# Nanobody side chains against a mixed surface on fatty acid desaturase

This site on fatty acid desaturase mixes charged side chains, hydrophobic patches and loops with exposed backbone. A binder has to cover the nonpolar surface while giving each polar group it buries a replacement for the water it loses.

Target sequence: MDFIDVNAIRNWHAHVYFDAASRDAAWTFRQTIEARFGAIIELGRFHERPVGPHPAWSYQIAFGAAQFDEIVPWLVLNHGALDIFLHPNTGDDLRDHRDSAVWIGKSYALNLDALAR

Starting nanobody (VHH): QVQLVESGGGLVQPGGSLRLSCAASGFFFGLSKMYWVRQPPGKGLEWVSGIDVYPDDTIYADSVEGRFTIIRDNDKKMVYLQMTSLKTEDTAVYYCAKGMMYGGQLYPEYEGQGTQVTVSS

In silico complex, binder last:
Amino acid sequence: MDFIDVNAIRNWHAHVYFDAASRDAAWTFRQTIEARFGAIIELGRFHERPVGPHPAWSYQIAFGAAQFDEIVPWLVLNHGALDIFLHPNTGDDLRDHRDSAVWIGKSYALNLDALAR
Amino acid sequence: QVQLVESGGGLVQPGGSLRLSCAASGFFFGLSKMYWVRQPPGKGLEWVSGIDVYPDDTIYADSVEGRFTIIRDNDKKMVYLQMTSLKTEDTAVYYCAKGMMYGGQLYPEYEGQGTQVTVSS
């Protein structure tokens, strides 16, 4: 079996999931992430609705491979009750979301049909 | 604060060429996918082209493929749209956009003020 080299990973996305009940906690967590990591990440908009394949409200954290060992352990230790969907970006959206998914906290069923086109 | 500033629009004859520019600031440009969208007269926004964080991974709407080329310069934080073989139906306000695209659906987060392209005899 041939393995995929990690250099196929272009960058990483972490999606922090929330809902109306956890909205304030998610916002506070987002502010903490921005204060702590803002110089080395791209932090997306605070979506108070599902977008794309995401079945919950969310915001995106984008970072490069060089920042993985700083950001991901911190998310693992500090996510609290918020659930986080982490995936690589390799150029294959379906594989990246379906096959390479990493969940911090509870996992969700993604709306994979949103990735078909 | 996120800013996208488009330029390079103008009046051109059918068959002509234009190069649009977009200057980006206030966000981590090298980690963001970038897009061009346009609004034809009396119509809604339609996406035109997109470029991944890796510059060789590009997408185009069927109506412009083969005629338009999207380019990014991460050092200068610039996105370009090289337009050739322009047609009257390419007349629109063109916007540079930052956002997410899933399954051909763009979820825009930010766009600039736009630059007018008019293709007319």

All structures and changes in binding described here are predicted, not measured. Numbering is sequential along each chain and follows no antibody scheme. Each variant is built on and compared with the template, the best design up to that point.

## L31I

Binder L31 rests against target I41, E42, A62 and F63. Calculations indicate that L31I disfavors complex formation, so the starting design remains the template. Isoleucine keeps target A62 and F63 and adds a backbone hydrogen bond to N11, but leaves I41 and E42. Binder F28 also loses target E42, suggesting that branching near the backbone disturbs the neighboring loop residues.

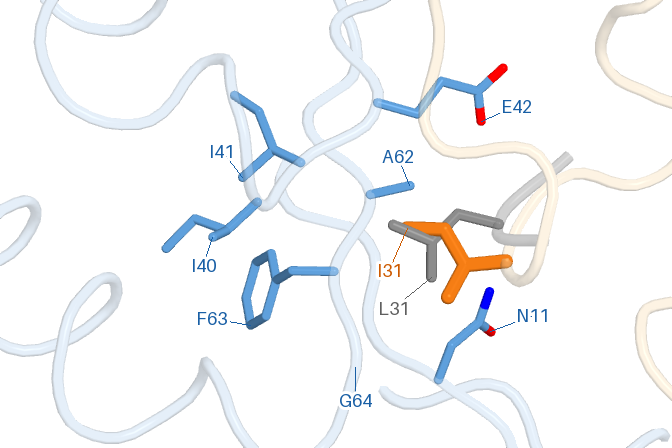
L31I, with the old side chain gray, the new one orange, and target residues including N11, E42 and F63 blue. Each close-up shows one of several predicted models, with close polar atoms joined by dashes; only those that persist from model to model count as bonds in the text.

## Y54H+Y107R

Binder Y54 lies against target R10, and binder Y107 against target V51 and G52. The variant's predicted binding is judged far worse, and neither mutation is kept. The complex cannot be modelled reliably, so contacts offer no explanation.

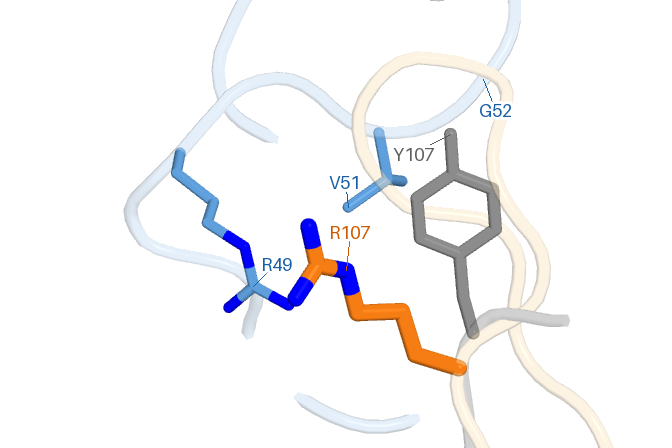
Y107R laid onto the template's pose, near target R49, V51 and G52.

## F28N

Binder F28 touches target I40, I41 and E42, with a backbone hydrogen bond to E42. The expected effect of F28N on affinity is beneficial, and it enters the template. Asparagine keeps the bond to target E42 and adds one to the I41 backbone, although binder D52 loses its salt bridge to target R10. This exposed backbone probably suits a small polar partner better than a ring.

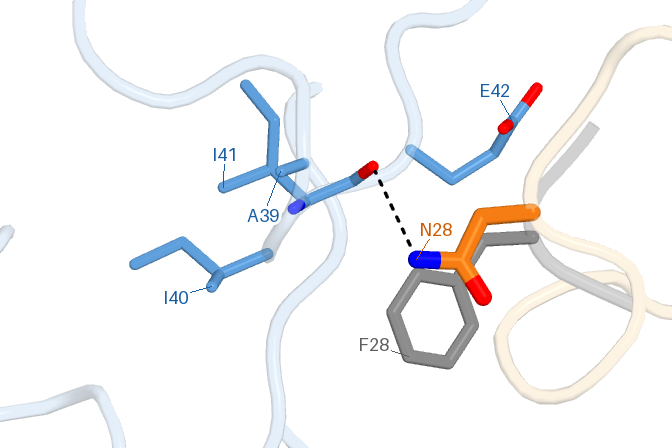
F28N beside target I40, I41 and E42.

## Y54D

Binder Y54 leans on target R10 without balancing its charge. Calculations indicate that Y54D favors complex formation, and it is carried forward. Aspartate keeps the contact and adds a salt bridge, while binder D52 regains its own. Concentrating negative charge around the arginine is the likely benefit.

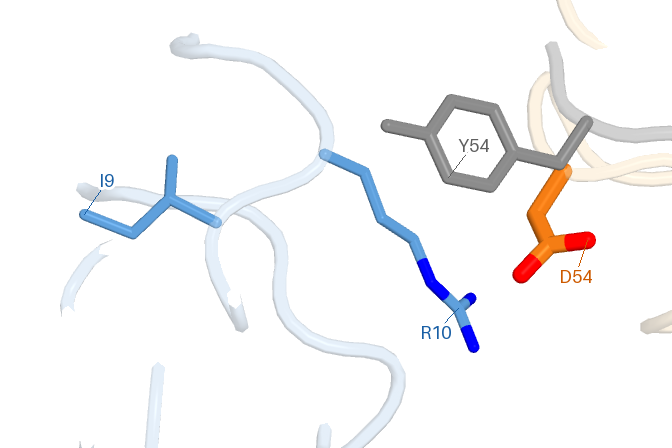
Y54D beside target I9 and R10.

## D54P+E109A

Binder D54 pairs with target R10, while binder E109 hydrogen-bonds to target R45 and H47. Modelled binding is judged far worse, and the template stands. Proline only grazes target R10, and alanine touches R45 without the hydrogen bonds. Either loss of polar pairing could account for the drop.

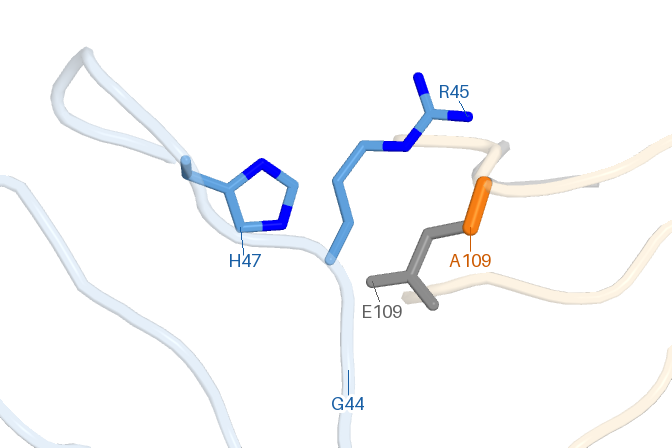
E109A beside target G44, R45 and H47.

## N28R

Binder N28 contacts target I41 and E42. The expected effect of N28R on affinity is detrimental, so asparagine stays. Arginine stretches along target A39, I40 and I41 and hydrogen-bonds to the A39 backbone. These added contacts do not explain the result, though restraining a long, charged side chain may be costly.

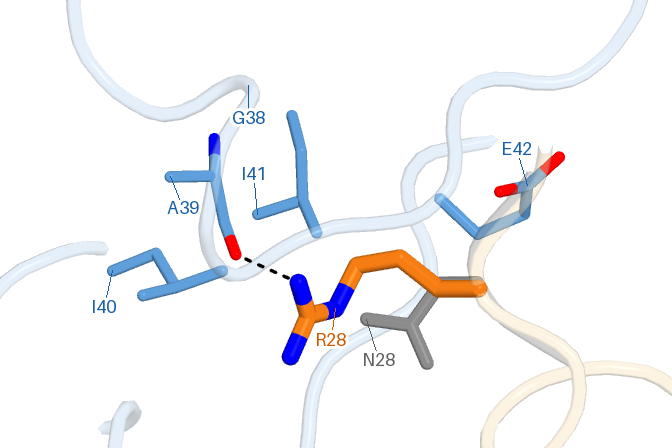
N28R along target residues G38 through E42.

## M100E+E109D

Binder M100 only brushes target H47, V51 and Q60, and binder E109 bonds to target R45 and H47. Calculations indicate that the pair favors complex formation, and both mutations join the template. Binder E100 hydrogen-bonds to target Q60, while binder D109 keeps the bonds to target R45 and meets G44. Binder Y102 and Y107 lose hydrogen bonds. A firmer polar contact at position 100 may outweigh this, but neither mutation is tested alone.

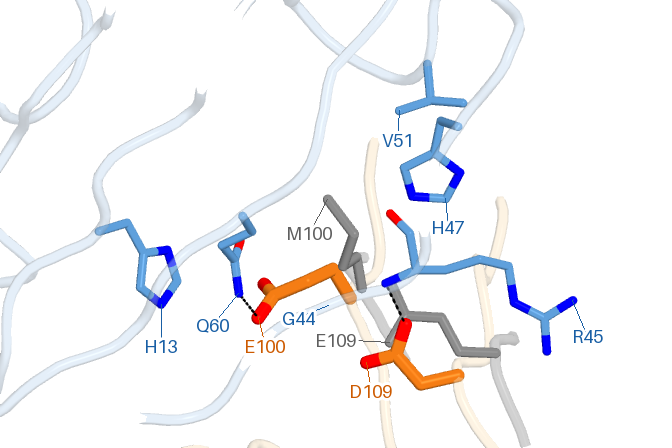
M100E+E109D with target G44, R45, H47 and Q60.

## Y102N

Binder Y102 covers target G52, P53 and L115. Predicted binding for Y102N is judged far worse, and tyrosine is retained. Asparagine still meets target G52 and P53 but falls short of L115. The ring probably matters because it spans these separate parts of the target.

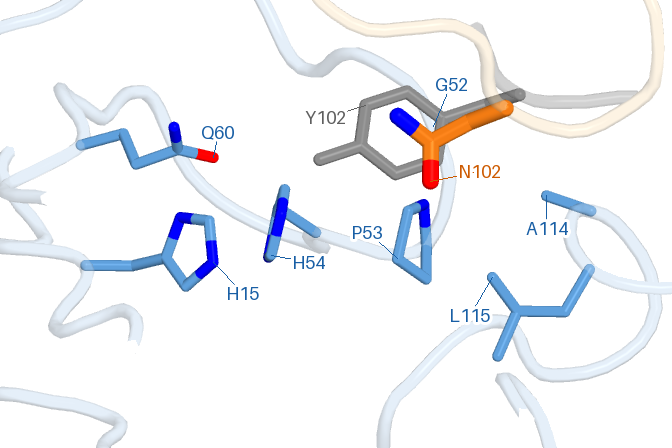
Y102N among target G52, P53, H54 and L115.

## P108K

Binder P108 hydrogen-bonds through its backbone to target R45. Essentially no effect on affinity is expected from P108K, and the template keeps proline. Lysine makes the same backbone bond, which may be why the exchange is tolerated.

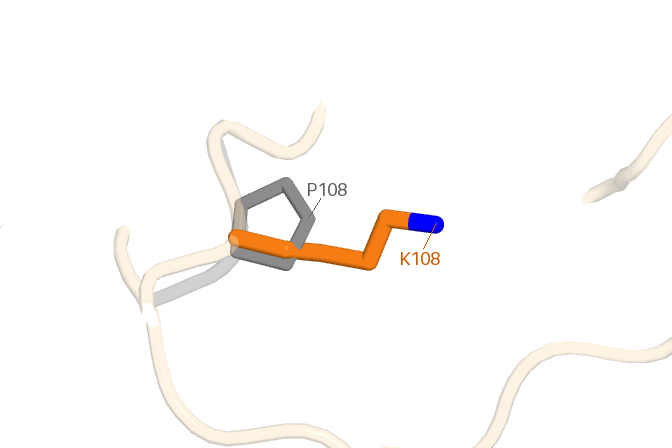
P108K, with no target residue close enough to be drawn.

## L31I on the current template

Binder L31 still sits against target I41, E42, A62 and F63. Calculations indicate that L31I disfavors complex formation here too, and it is set aside. Isoleucine gains the backbone bond to target N11 but loses I41 and A62, and binder E100 switches its hydrogen bond from target Q60 to H47. Isoleucine's shape seems to fit this patch less well than leucine's.

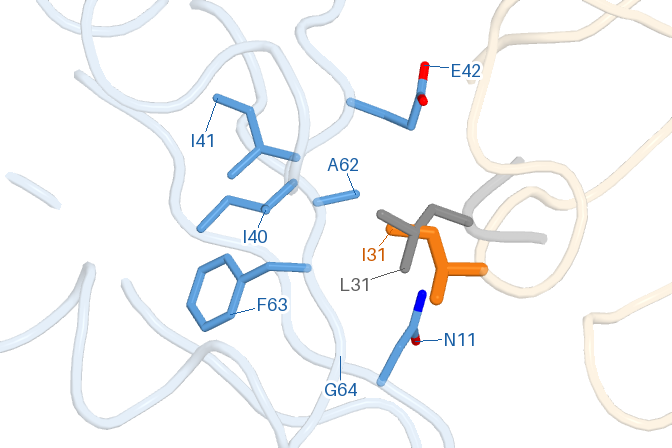
L31I near target N11, I41, E42, A62 and F63.

## K98R+Y107L

Binder K98 forms a salt bridge with target E42, and binder Y107 touches target V51. The variant's computed binding is judged worse, leaving the template unchanged. Both contacts survive, and arginine adds a bond to the backbone of target L43. However, binder F27 loses target E42, and binder D109 loses target G44 and a bond to the R45 backbone. These indirect losses may be the cost, though which mutation causes them is unclear.

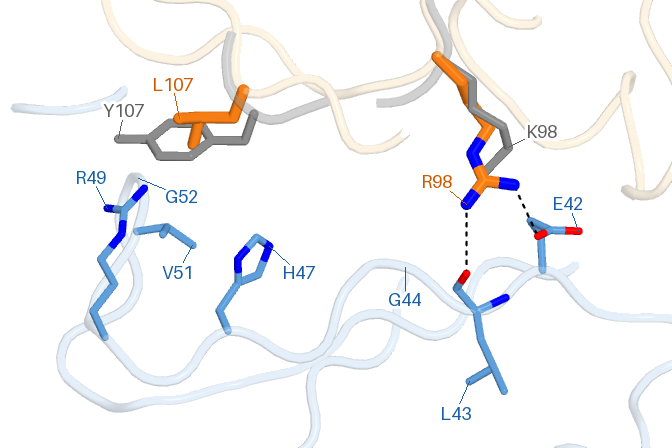
K98R+Y107L with target E42, L43, H47 and V51.

## L31V+Y107W

Binder L31 contacts target I41, E42, A62 and F63, while binder Y107 reaches only target V51. The expected effect on affinity is beneficial, and this variant becomes the template. Valine keeps target A62 and F63 and bonds through its backbone to N11. Tryptophan spreads across target H47, V51 and G52, and binder N28 shifts its bonds to the backbone of target I40 and I41.

The wider ring is a plausible contributor, but the mutations cannot be credited separately. The bond to target N11 is unlikely to suffice, since L31I also makes it.

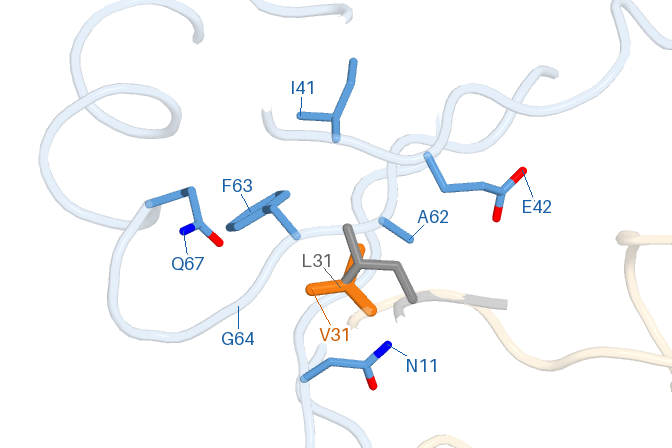
L31V beside target N11, A62 and F63.

## S32Y

Binder S32 touches and hydrogen-bonds to target E42. Calculations indicate that S32Y strongly disfavors complex formation, so serine stays. No dependable binding geometry emerges. One possibility is that tyrosine cannot fit where the small serine approaches the glutamate.

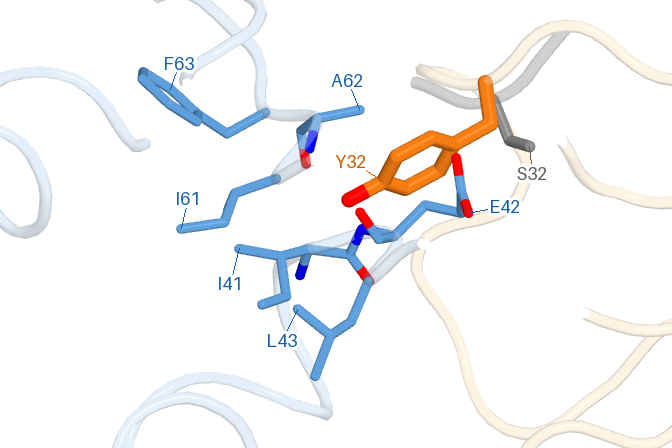
S32Y laid onto the template's pose, near target I41, E42 and L43.

## F27R+Y102Q

Binder F27 lies against target E42. Binder Y102 now covers target G52, P53, H54 and L115 and hydrogen-bonds to H54. Predicted binding is judged far worse, and both mutations are dropped. The binder's placement is too uncertain to assign contacts. Losing the ring would fit the Y102N result, but F27R may also contribute.

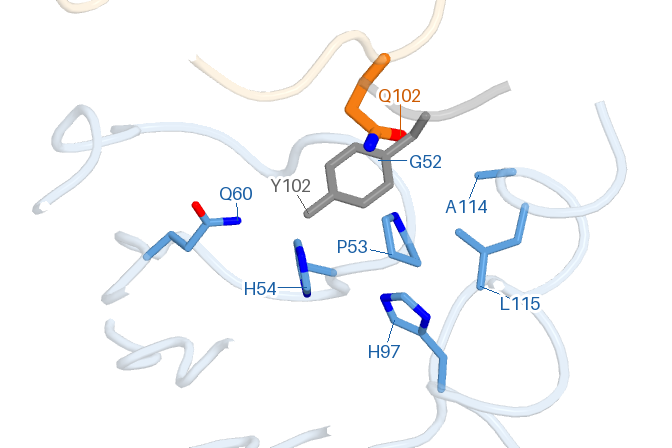
Y102Q with target G52, P53, H54 and L115.

## V53T+Y102L

Binder V53 touches target R10 and N11, and binder Y102 bridges the target's G52–H54 loop and L115. The expected effect on affinity is strongly detrimental, and the template holds. The binder shifts position, with threonine making no lasting contact and leucine meeting target D93 and L115 but leaving the loop. Hydrophobicity alone may not replace the tyrosine, although V53T clouds that inference.

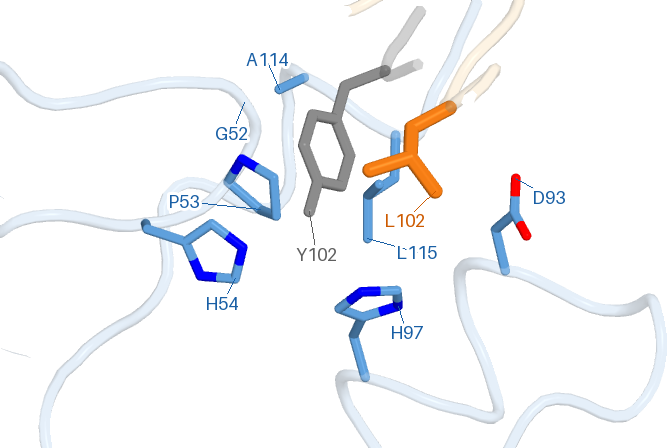
Y102L among target P53, H54, D93 and L115.

## D52Q

Binder D52 forms a salt bridge with target R10. Calculations indicate that D52Q strongly disfavors complex formation, so aspartate is kept. Glutamine finds no stable partner, binder V31 loses its bond to target N11, and the bonds from binder N28 rearrange. The charge pair probably helps seat the neighboring loop as well.

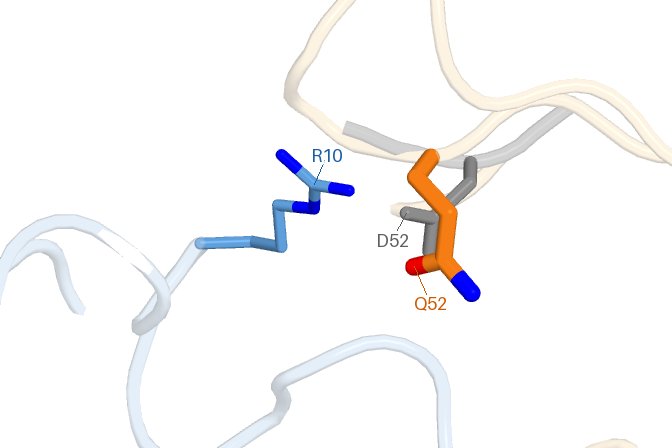
D52Q beside target R10.

## P108D

Binder P108 holds target R45 through a backbone hydrogen bond. Modelled binding for P108D is judged far worse, and proline remains. Aspartate makes only marginal contact with target R45, and binder N28 loses its bonds to target I40 and I41. Since lysine is tolerated in an earlier template, the cause may be an acid beside binder D109 unsettling the loop, more than the loss of proline.

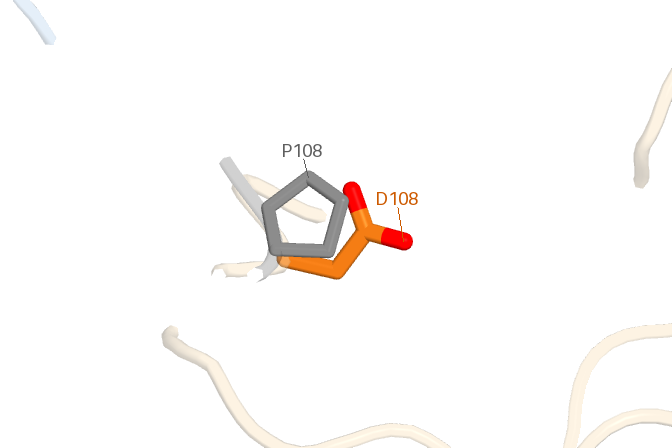
P108D, with no target residue near enough to appear.

## F28N+L31V+Y54D+M100E+Y107W+E109D

The best design of the series carries these mutations and is predicted to bind far better than the starting nanobody.

Final sequence: QVQLVESGGGLVQPGGSLRLSCAASGFNFGVSKMYWVRQPPGKGLEWVSGIDVDPDDTIYADSVEGRFTIIRDNDKKMVYLQMTSLKTEDTAVYYCAKGEMYGGQLWPDYEGQGTQVTVSS

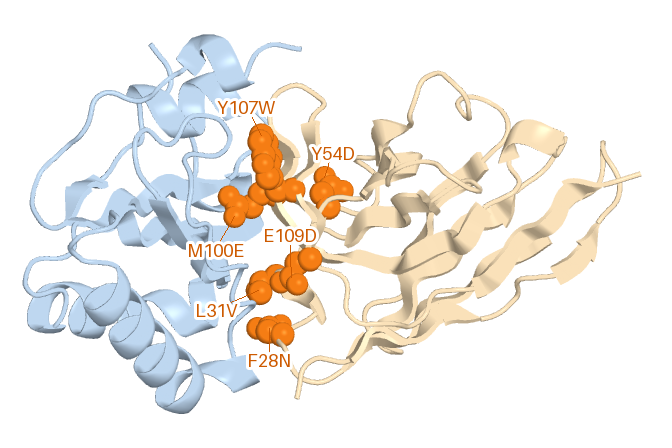
The final complex, with the target pale blue, the binder pale orange and the side chains that differ from the start as orange spheres.

## What this target wants from a binder

The predictions favor complementary charge at target R10 and E42. Binder D52, D54 and D57 surround the arginine, with V53 alongside. The glutamate takes a salt bridge from binder K98, a hydrogen bond from the small S32 and contact from F27.

Aromatic side chains are favored over the target's V51–H54 loop: tyrosine at binder 102, reaching to target L115, and tryptophan at binder 107, supported only together with valine at 31. Polar partners suit the remaining surface, with binder N28 on the backbone of target I40 and I41, and binder E100 at target H47 and Q60. Binder E100 is supported only together with D109, which shows no steady contact in the final model. Backbone bonds from binder G103 to target A114 and from binder P108 to target R45 complete the interface.

The predictions argue against removing the charge at binder 52 or the ring at 102, and against tyrosine at 32 or aspartate at 108. Isoleucine at 31 and arginine at 28 are less costly but also disfavored, even though each forms a new hydrogen bond.